Design review: an antibody Fv against an Apea-like HEPN domain protein

The starting design is an antibody Fv, a paired heavy and light variable domain, set against a largely helical face of an Apea-like HEPN domain-containing protein from Flavobacteriaceae. All structures and effects on binding described here are computed, and none is measured. Numbering runs sequentially along each chain and follows no antibody scheme.

Target sequence: MHPRAKKPIEMLSESLNEILMSVKFSMQYRKSYDSEFWQVAKENDGILGFPSCMLLFCIVDTLGSYFENNPEFKINIKGLSSPQIINNENRSHFYILNSELFNLNLSKGDIDRLYECRTSLLHNSVLTDGVILRETNKKDFIEKIKFGEKTLISIGIEDFYYACQDAVESFFNYPIVINDQLKHRSKFHYKGISNEKGLCKLTHGEFWGMRTT

Starting design: VH: EVQLQESGPSLVKPSQTLSLTCSVTGDISTFFQYSWIRKFPGNKLEYMGYINYSDDTYYHPSLKSRISITRDTSKNQYYLQLNSVTTEDTATYYCASLGKDVWGAGTTVTVSS VL: DIVLTQSPATLSVTPGDSVSLSCRASQSILLALHWYQQKSHESPRLLIKYAKRSVSGIPSRFSGSGSGTDFTLSINSVETEDFGMYFCQQRDSYPLTFGGGTKLEIK

Predicted structure:
Amino acid sequence: MHPRAKKPIEMLSESLNEILMSVKFSMQYRKSYDSEFWQVAKENDGILGFPSCMLLFCIVDTLGSYFENNPEFKINIKGLSSPQIINNENRSHFYILNSELFNLNLSKGDIDRLYECRTSLLHNSVLTDGVILRETNKKDFIEKIKFGEKTLISIGIEDFYYACQDAVESFFNYPIVINDQLKHRSKFHYKGISNEKGLCKLTHGEFWGMRTT
Amino acid sequence: EVQLQESGPSLVKPSQTLSLTCSVTGDISTFFQYSWIRKFPGNKLEYMGYINYSDDTYYHPSLKSRISITRDTSKNQYYLQLNSVTTEDTATYYCASLGKDVWGAGTTVTVSS
Amino acid sequence: DIVLTQSPATLSVTPGDSVSLSCRASQSILLALHWYQQKSHESPRLLIKYAKRSVSGIPSRFSGSGSGTDFTLSINSVETEDFGMYFCQQRDSYPLTFGGGTKLEIK
């Protein structure tokens, strides 16, 4: 009996949960556990914040991408008079942060700053000016902090992780997911092949390696 | 907006099967994981297990040999079955949707000869 | 299983007092700790999620703090409707577990 290829929705579920598990491990790690590697001064102890933030932004981007051009999924953006949709522009994926999946009330400018931070982390491995990471924030996973004339954005990594965990759970309970109505992002039918090494191969025309229950 | 109501017998004899129903009403356009939780005399709470929209189940390891959680989507009902009960199963039983933060009112079941 | 130890078992207070309830986990659960209130003859009511996040409809006098293994629920200026049982619950790993509870009673 041939193993069946995974459906795109099953691969998405596995991928998002692997991202969440990876972030959980990164948050449980302390740099002081490997002080020789980190050459830890007291102020350098912490979690693996940069990779955690990168991966959590990938969840935001991914969830937003599945609502592109969906007229039934409208999002209020602070300071705009009408509800917005997520469109073809990648930065609009971050409008999802104001949706019921994440329940923030960000302005367009704040959303753009966060998207620019995501872009800088992915391409340059640094934060943008005006954004800081903390292990945890006081209330929300995104907070604005005033330093003199400047307003900083603080990202609480542990808070962000739990927000993403809840968002992923909620996403998979949406009617478009439950009714298998997603507009899938991949143009390829991949074939997941699980051999003795757990490797996946792409082949034309079929998915392979689908989990059965 | 979503309401949960437990129903079933209030008295069950030892060695019998306890069967409870959770009826879901209100806005059921979104479906979440539904859990069974019981509260023993003395205020101890125990998580028993869940069923999700896809019929995947989880059972507490201490109950796994005698618990069953099922559903009937046409009736919007969720069922708990606990086999071979003893007096130690005397408790108030709740159904809950933890993701929606909604609990039923609870139903007290006494296991006694 | 993750054991949650709540203390004290009972708190007797006068309305207007501020109180703190403790929950300690047997291993780190990061922020995966929820607080519930249960009054006589009622079902549990979620007060705080993820250690410190507010819940819609819950009075602002309820707040939470802590992470890892040590957590606190604070009630500023207790009101007469606040007495009852308070439970912590961890959602880090299955089986989900609850603390033994703290009874808040009027002195």

The light chain makes most of the initial contact. Light Leu30, Leu31 and Ala32 in CDR-L1 gather around target Tyr162, with Leu31 also lying against target Glu158 and Asp159. From CDR-L2, light Tyr50 rests on target Tyr162 and hydrogen bonds to target Asp166, while light Lys52 reaches target Asp159 and the loop from Thr136 to Lys138. Light Asp92 in CDR-L3 forms a salt bridge with target Lys24. The heavy chain touches target Asn173 through Phe32 in CDR-H1.

Round 1. Following light Y50D, the binder is predicted to bind less tightly than the parent sequence. Light Tyr50 packs against target Tyr162 and Asp166 and hydrogen bonds to the latter, whereas the aspartate variant has no reliable pose. A short acidic side chain offers little packing surface and would probably repel target Asp166. The tyrosine stays.

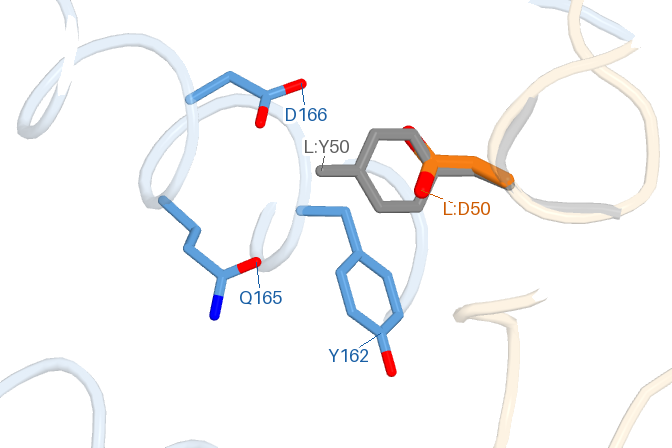
Light Y50D laid onto the parent pose near target Tyr162, Gln165 and Asp166, with the old side chain gray, the new one orange and target residues blue. Here and below, any dashes link polar atoms that lie close in one sampled model; the text counts only contacts that most of the models share.

Round 2. The same CDR-L2 position takes the mutation light Y50R, and the computed outcome is a decline in binding. Arginine could in principle pair with target Asp166, but the variant cannot be placed with confidence. Complementary charge alone apparently does not replace the tyrosine's fit against target Tyr162 and Asp166, and the mutation is dropped.

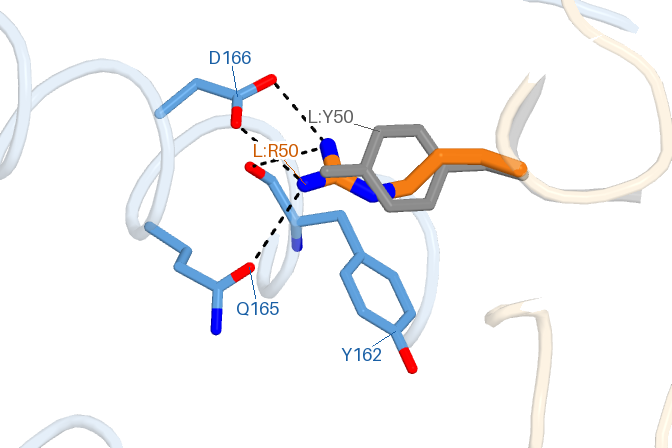
Light Y50R with target Tyr162, Gln165 and Asp166.

Round 3. With heavy Y53M installed in CDR-H2, the design is expected to be an inferior binder. Heavy Tyr53 has no persistent contact with the target at this stage, yet replacing its ring with a flexible methionine leaves the pose uncertain. The contacts do not explain the loss, and the parent sequence stands.

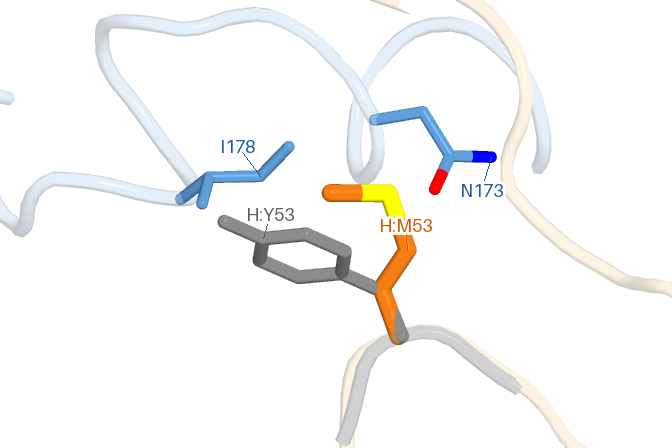
Heavy Y53M laid onto the parent pose near target Asn173 and Ile178.

Round 4. Following heavy Y53K, predicted binding is weaker. Lysine puts a positive charge at this CDR-H2 position and also yields no dependable pose. As neither flexible replacement matches tyrosine, the ring may help shape the loop, although no contact shows this. Heavy Tyr53 is retained.

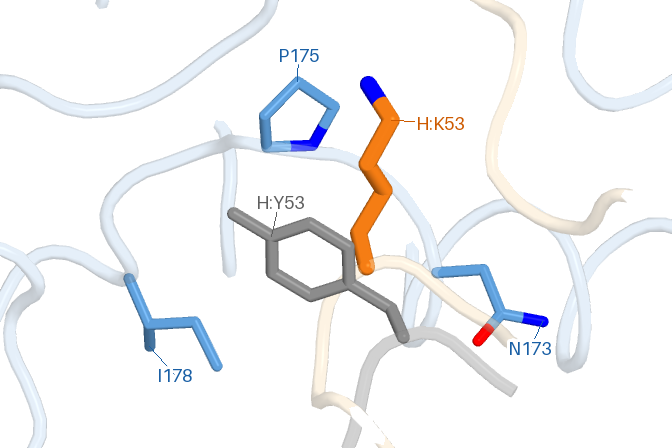
Heavy Y53K with target Asn173, Pro175 and Ile178.

Round 5. The mutation light L31I is made in CDR-L1, and modelled binding declines. Light Leu31 lies against target Glu158, Asp159 and Tyr162, while the isoleucine variant has no well-defined placement. The two side chains are equal in size and similarly hydrophobic, so shape is the likely cause: isoleucine branches closer to the backbone and may sit poorly against this helix. Leucine is kept.

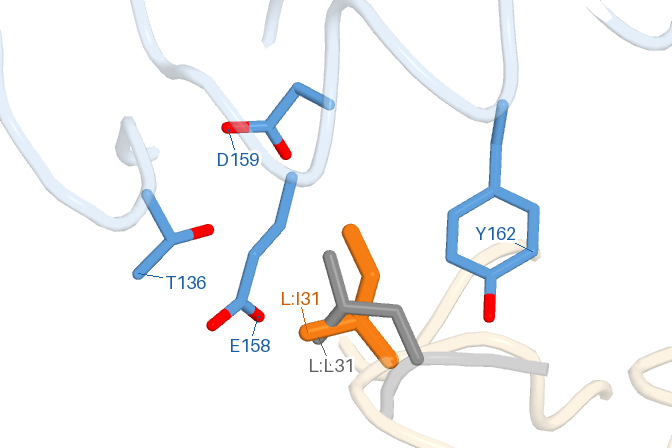
Light L31I with target Thr136, Glu158, Asp159 and Tyr162.

Round 6. With light K52R installed in CDR-L2, the design is predicted to be a poorer binder. Light Lys52 hydrogen bonds to target Thr136 and the backbone of Asn137, packs against Lys138 and forms a salt bridge with Asp159. Arginine preserves the charge, but no trustworthy pose emerges. Its broad, flat guanidinium group probably cannot occupy a site that suits lysine's compact amino group, and lysine remains.

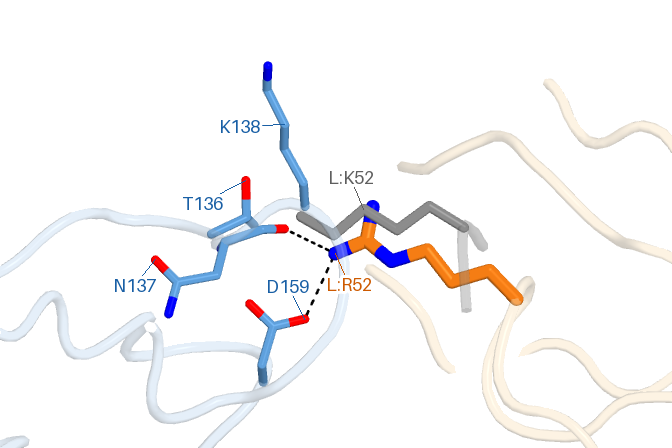
Light K52R with target Thr136, Asn137, Lys138 and Asp159.

Round 7. Following light L30I, the binder is expected to hold the target more tightly. Light Leu30 in CDR-L1 touches only target Tyr162. Isoleucine keeps that contact and also meets target Glu158 as the pose shifts. The same exchange is unfavorable one residue along, which suggests that local shape decides which isomer suits each position. This variant becomes the parent sequence.

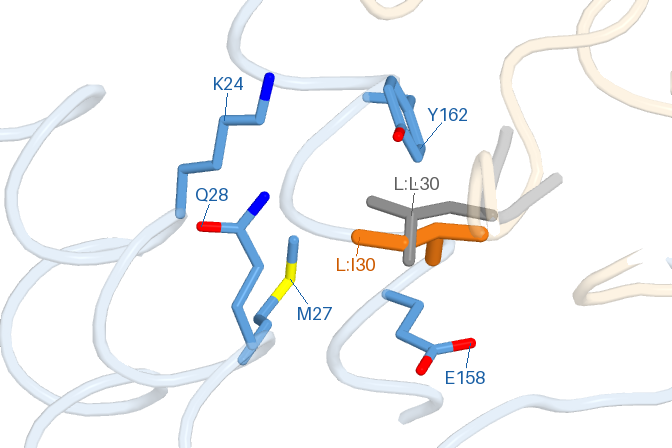
Light L30I with target Lys24, Met27, Gln28, Glu158 and Tyr162.

Round 8. The mutation heavy F32S is made in CDR-H1, and the computed result is an improvement in binding. The phenylalanine packs against target Asn173, whereas serine makes no lasting contact. The Fv repositions, bringing heavy Ser29 against target Asn173 and letting light Arg53 pack on target Ala163 and form a salt bridge with target Asp166. Light Tyr50 loses its hydrogen bond to that aspartate. Removing the bulky ring seems to let the rest of the Fv settle more favorably, and the mutation is carried forward.

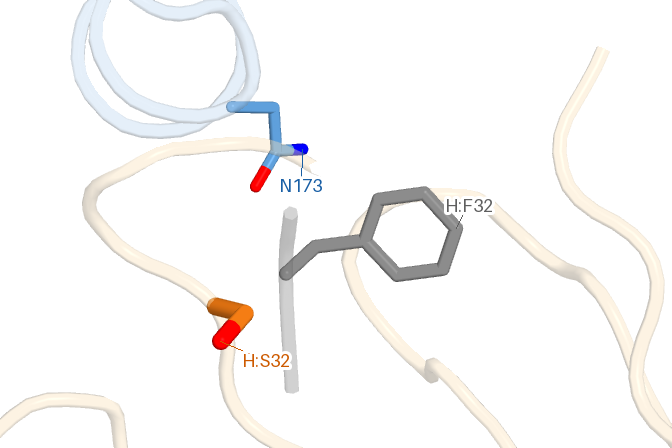
Heavy F32S with target Asn173.

Round 9. With heavy K100M installed in CDR-H3, the design is predicted to be a superior binder. In the parent sequence, heavy Lys100 packs against target Asn173 and hydrogen bonds to its backbone. Methionine has no stable contact, and the pose moves again. Heavy Ser32 now makes a backbone hydrogen bond to target Asn173, heavy Gln33 bonds to the backbone of target Glu169, and heavy Tyr53 packs on target Phe172. Heavy Ser29 leaves target Asn173, and heavy Phe31 leaves target Ile9 and Phe172. The gain appears indirect, with the lysine's departure perhaps freeing this end of the helix for CDR-H1. Methionine joins the parent sequence.

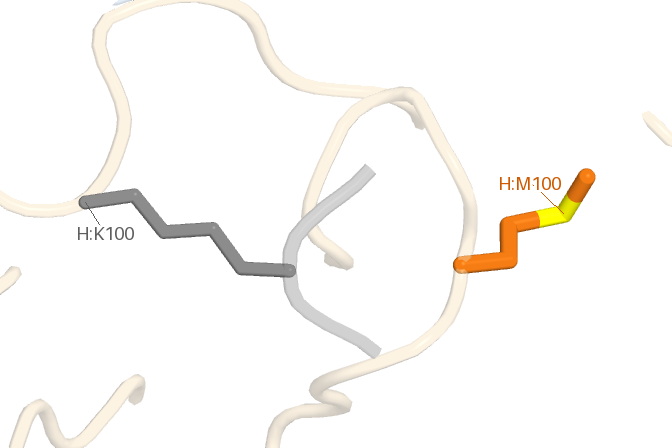
Heavy K100M, with the old binder laid onto the new pose and no target residue close enough to be drawn.

Round 10. Following heavy Y53L, the binder is predicted to bind far less tightly. Leucine still packs on target Phe172, as the tyrosine now does, but the pose shifts and heavy Gln33 loses its hydrogen bond to the backbone of target Glu169. Hydrophobic contact alone is apparently insufficient. Taken with the methionine and lysine results, this suggests that tyrosine helps position the heavy-chain loops, and it stays.

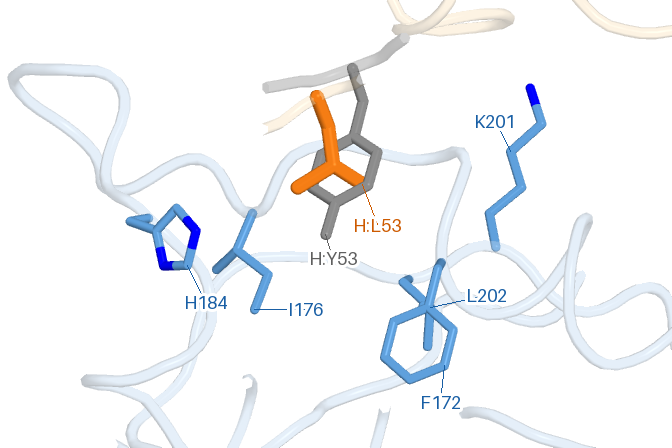
Heavy Y53L with target Phe172, Ile176, His184, Lys201 and Leu202.

Round 11. The mutation light A32P is made in CDR-L1, and the modelled outcome is a steep decline in binding. Light Ala32 sets its methyl group against target Tyr162, while the proline variant has no credible pose. Proline restricts the backbone and removes its amide hydrogen, which could distort the loop that also carries light Ile30 and Leu31. The parent sequence is unchanged.

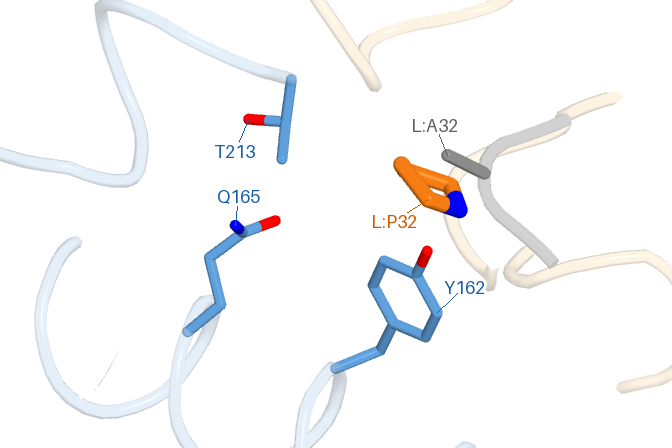
Light A32P laid onto the parent pose near target Tyr162, Gln165 and Thr213.

Round 12. With light R91L installed in CDR-L3, the design is expected to be a weaker binder. Light Arg91 only grazes target Glu169, and leucine makes no consistent contact. The pose shifts, and the bond from heavy Gln33 to the backbone of target Glu169 disappears. A positive charge near this glutamate may steady the arrangement even with little direct contact, so arginine is kept.

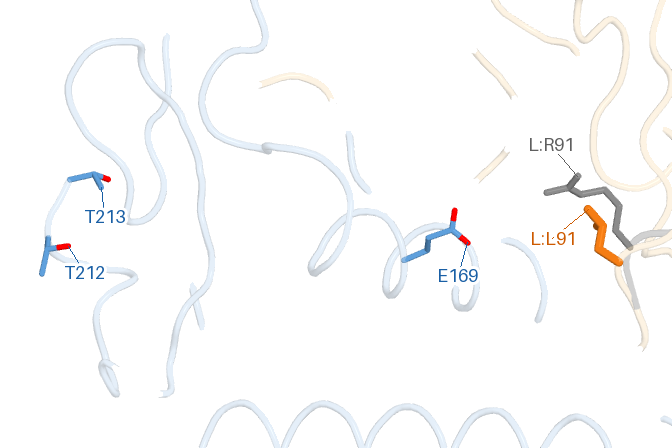
Light R91L with target Glu169, Thr212 and Thr213.

Round 13. Following heavy L98T, computed binding is much weaker. Both side chains at this CDR-H3 position pack on target Glu169, but threonine is shorter and more polar. The Fv moves, breaking the hydrogen bonds from heavy Ser32 to target Asn173 and from heavy Gln33 to the backbone of target Glu169. Leucine plausibly sets the spacing that lets CDR-H1 make these bonds, and it is retained.

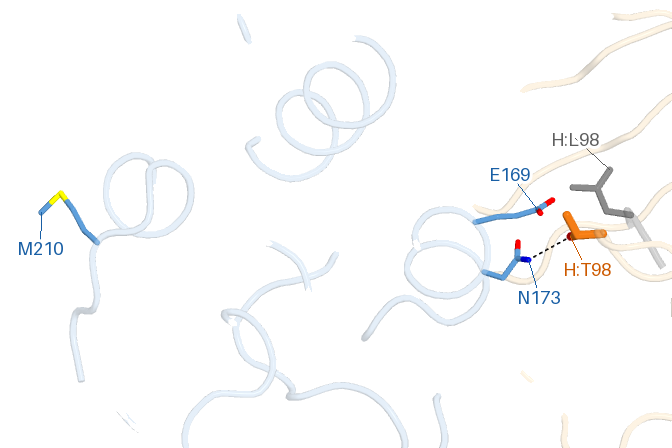
Heavy L98T with target Glu169, Asn173 and Met210.

Round 14. The mutation light Y50L is made in CDR-L2, and predicted binding falls sharply. In the current parent sequence, light Tyr50 packs against target Tyr162 and Asp166 and again has its hydrogen bond to the aspartate. The leucine variant gives no convincing pose. Its side chain may fit this surface poorly, though without a pose the cause is uncertain. The mutation is not kept.

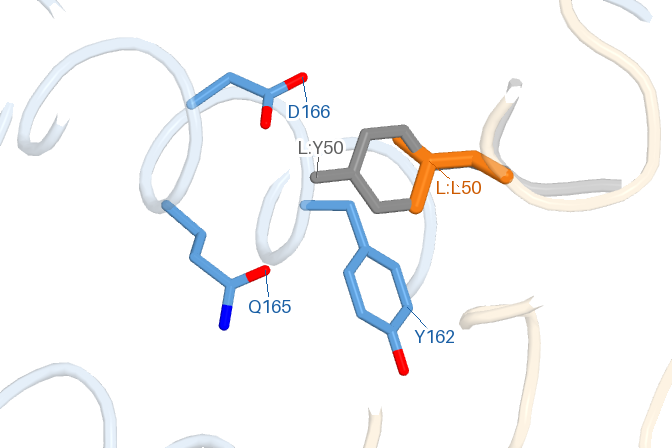
Light Y50L with target Tyr162, Gln165 and Asp166.

Round 15. With light Y50I installed, the design is predicted to be a roughly equivalent binder. Isoleucine still packs on target Tyr162 but gives up the contact with Asp166. In the shifted pose, heavy Gln33 packs on target Phe172, and light Arg53 gains a hydrogen bond to the backbone of target Phe102 and a salt bridge with target Asp140. These gains may offset the loss, so neither the ring nor its hydroxyl seems indispensable. The contacts do not show why leucine fares so differently. With no clear advantage to isoleucine, the parent sequence keeps its tyrosine.

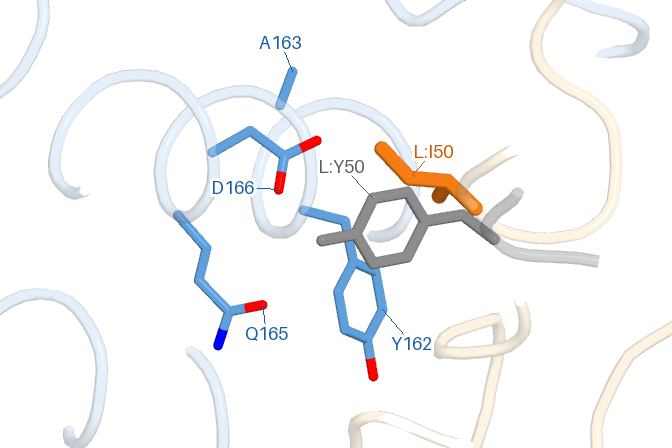
Light Y50I with target Tyr162, Ala163, Gln165 and Asp166.

The best design overall carries light L30I, heavy F32S and heavy K100M. It is predicted to bind far better than the starting design, with moderate confidence in the modelled interface.

Final design: VH: EVQLQESGPSLVKPSQTLSLTCSVTGDISTFSQYSWIRKFPGNKLEYMGYINYSDDTYYHPSLKSRISITRDTSKNQYYLQLNSVTTEDTATYYCASLGMDVWGAGTTVTVSS VL: DIVLTQSPATLSVTPGDSVSLSCRASQSIILALHWYQQKSHESPRLLIKYAKRSVSGIPSRFSGSGSGTDFTLSINSVETEDFGMYFCQQRDSYPLTFGGGTKLEIK

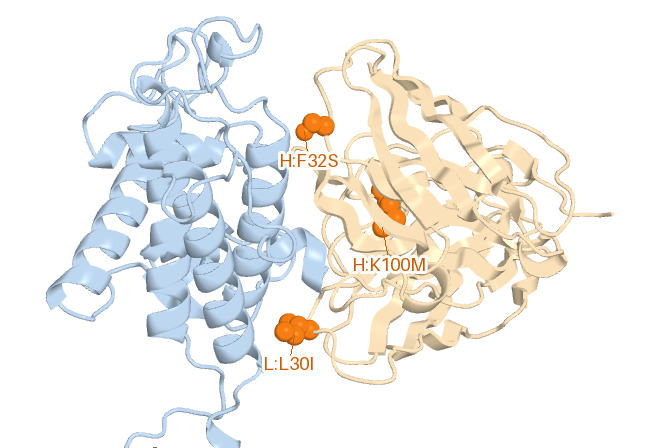
The whole final complex, with the target pale blue, the binder pale orange and the side chains that differ from the start as orange spheres.

The predictions favor a binder that follows the target's helical face from Glu158 to Asn173, with closely fitted packing around Tyr162. That means isoleucine at light 30, which also reaches target Met27 in the final design, leucine at light 31 and a small alanine at light 32. Light 50 suits tyrosine and tolerates isoleucine. Around this core they favor complementary charges: light Lys52 between target Asp159 and the Thr136 loop, framework light Lys49 at target Asp166, light Asp92 at target Lys24, and light Arg91 near target Glu169. Light Arg53 adds packing on target Ala163 and a hydrogen bond to the backbone of Asp159.

Toward the end of the helix, the predictions favor room for heavy Ser32 and Gln33 to hydrogen bond with target Asn173 and the backbone of Glu169, supported by heavy Leu98 on Glu169 and heavy Tyr53 on Phe172. Serine is preferred to phenylalanine at heavy 32, and methionine to lysine at heavy 100, although both original residues touch the target. The predictions argue against aspartate, arginine or leucine at light 50, proline at light 32, threonine at heavy 98, leucine at light 91, and methionine, lysine or leucine at heavy 53. Even conservative exchanges, such as isoleucine at light 31 or arginine at light 52, are expected to weaken binding.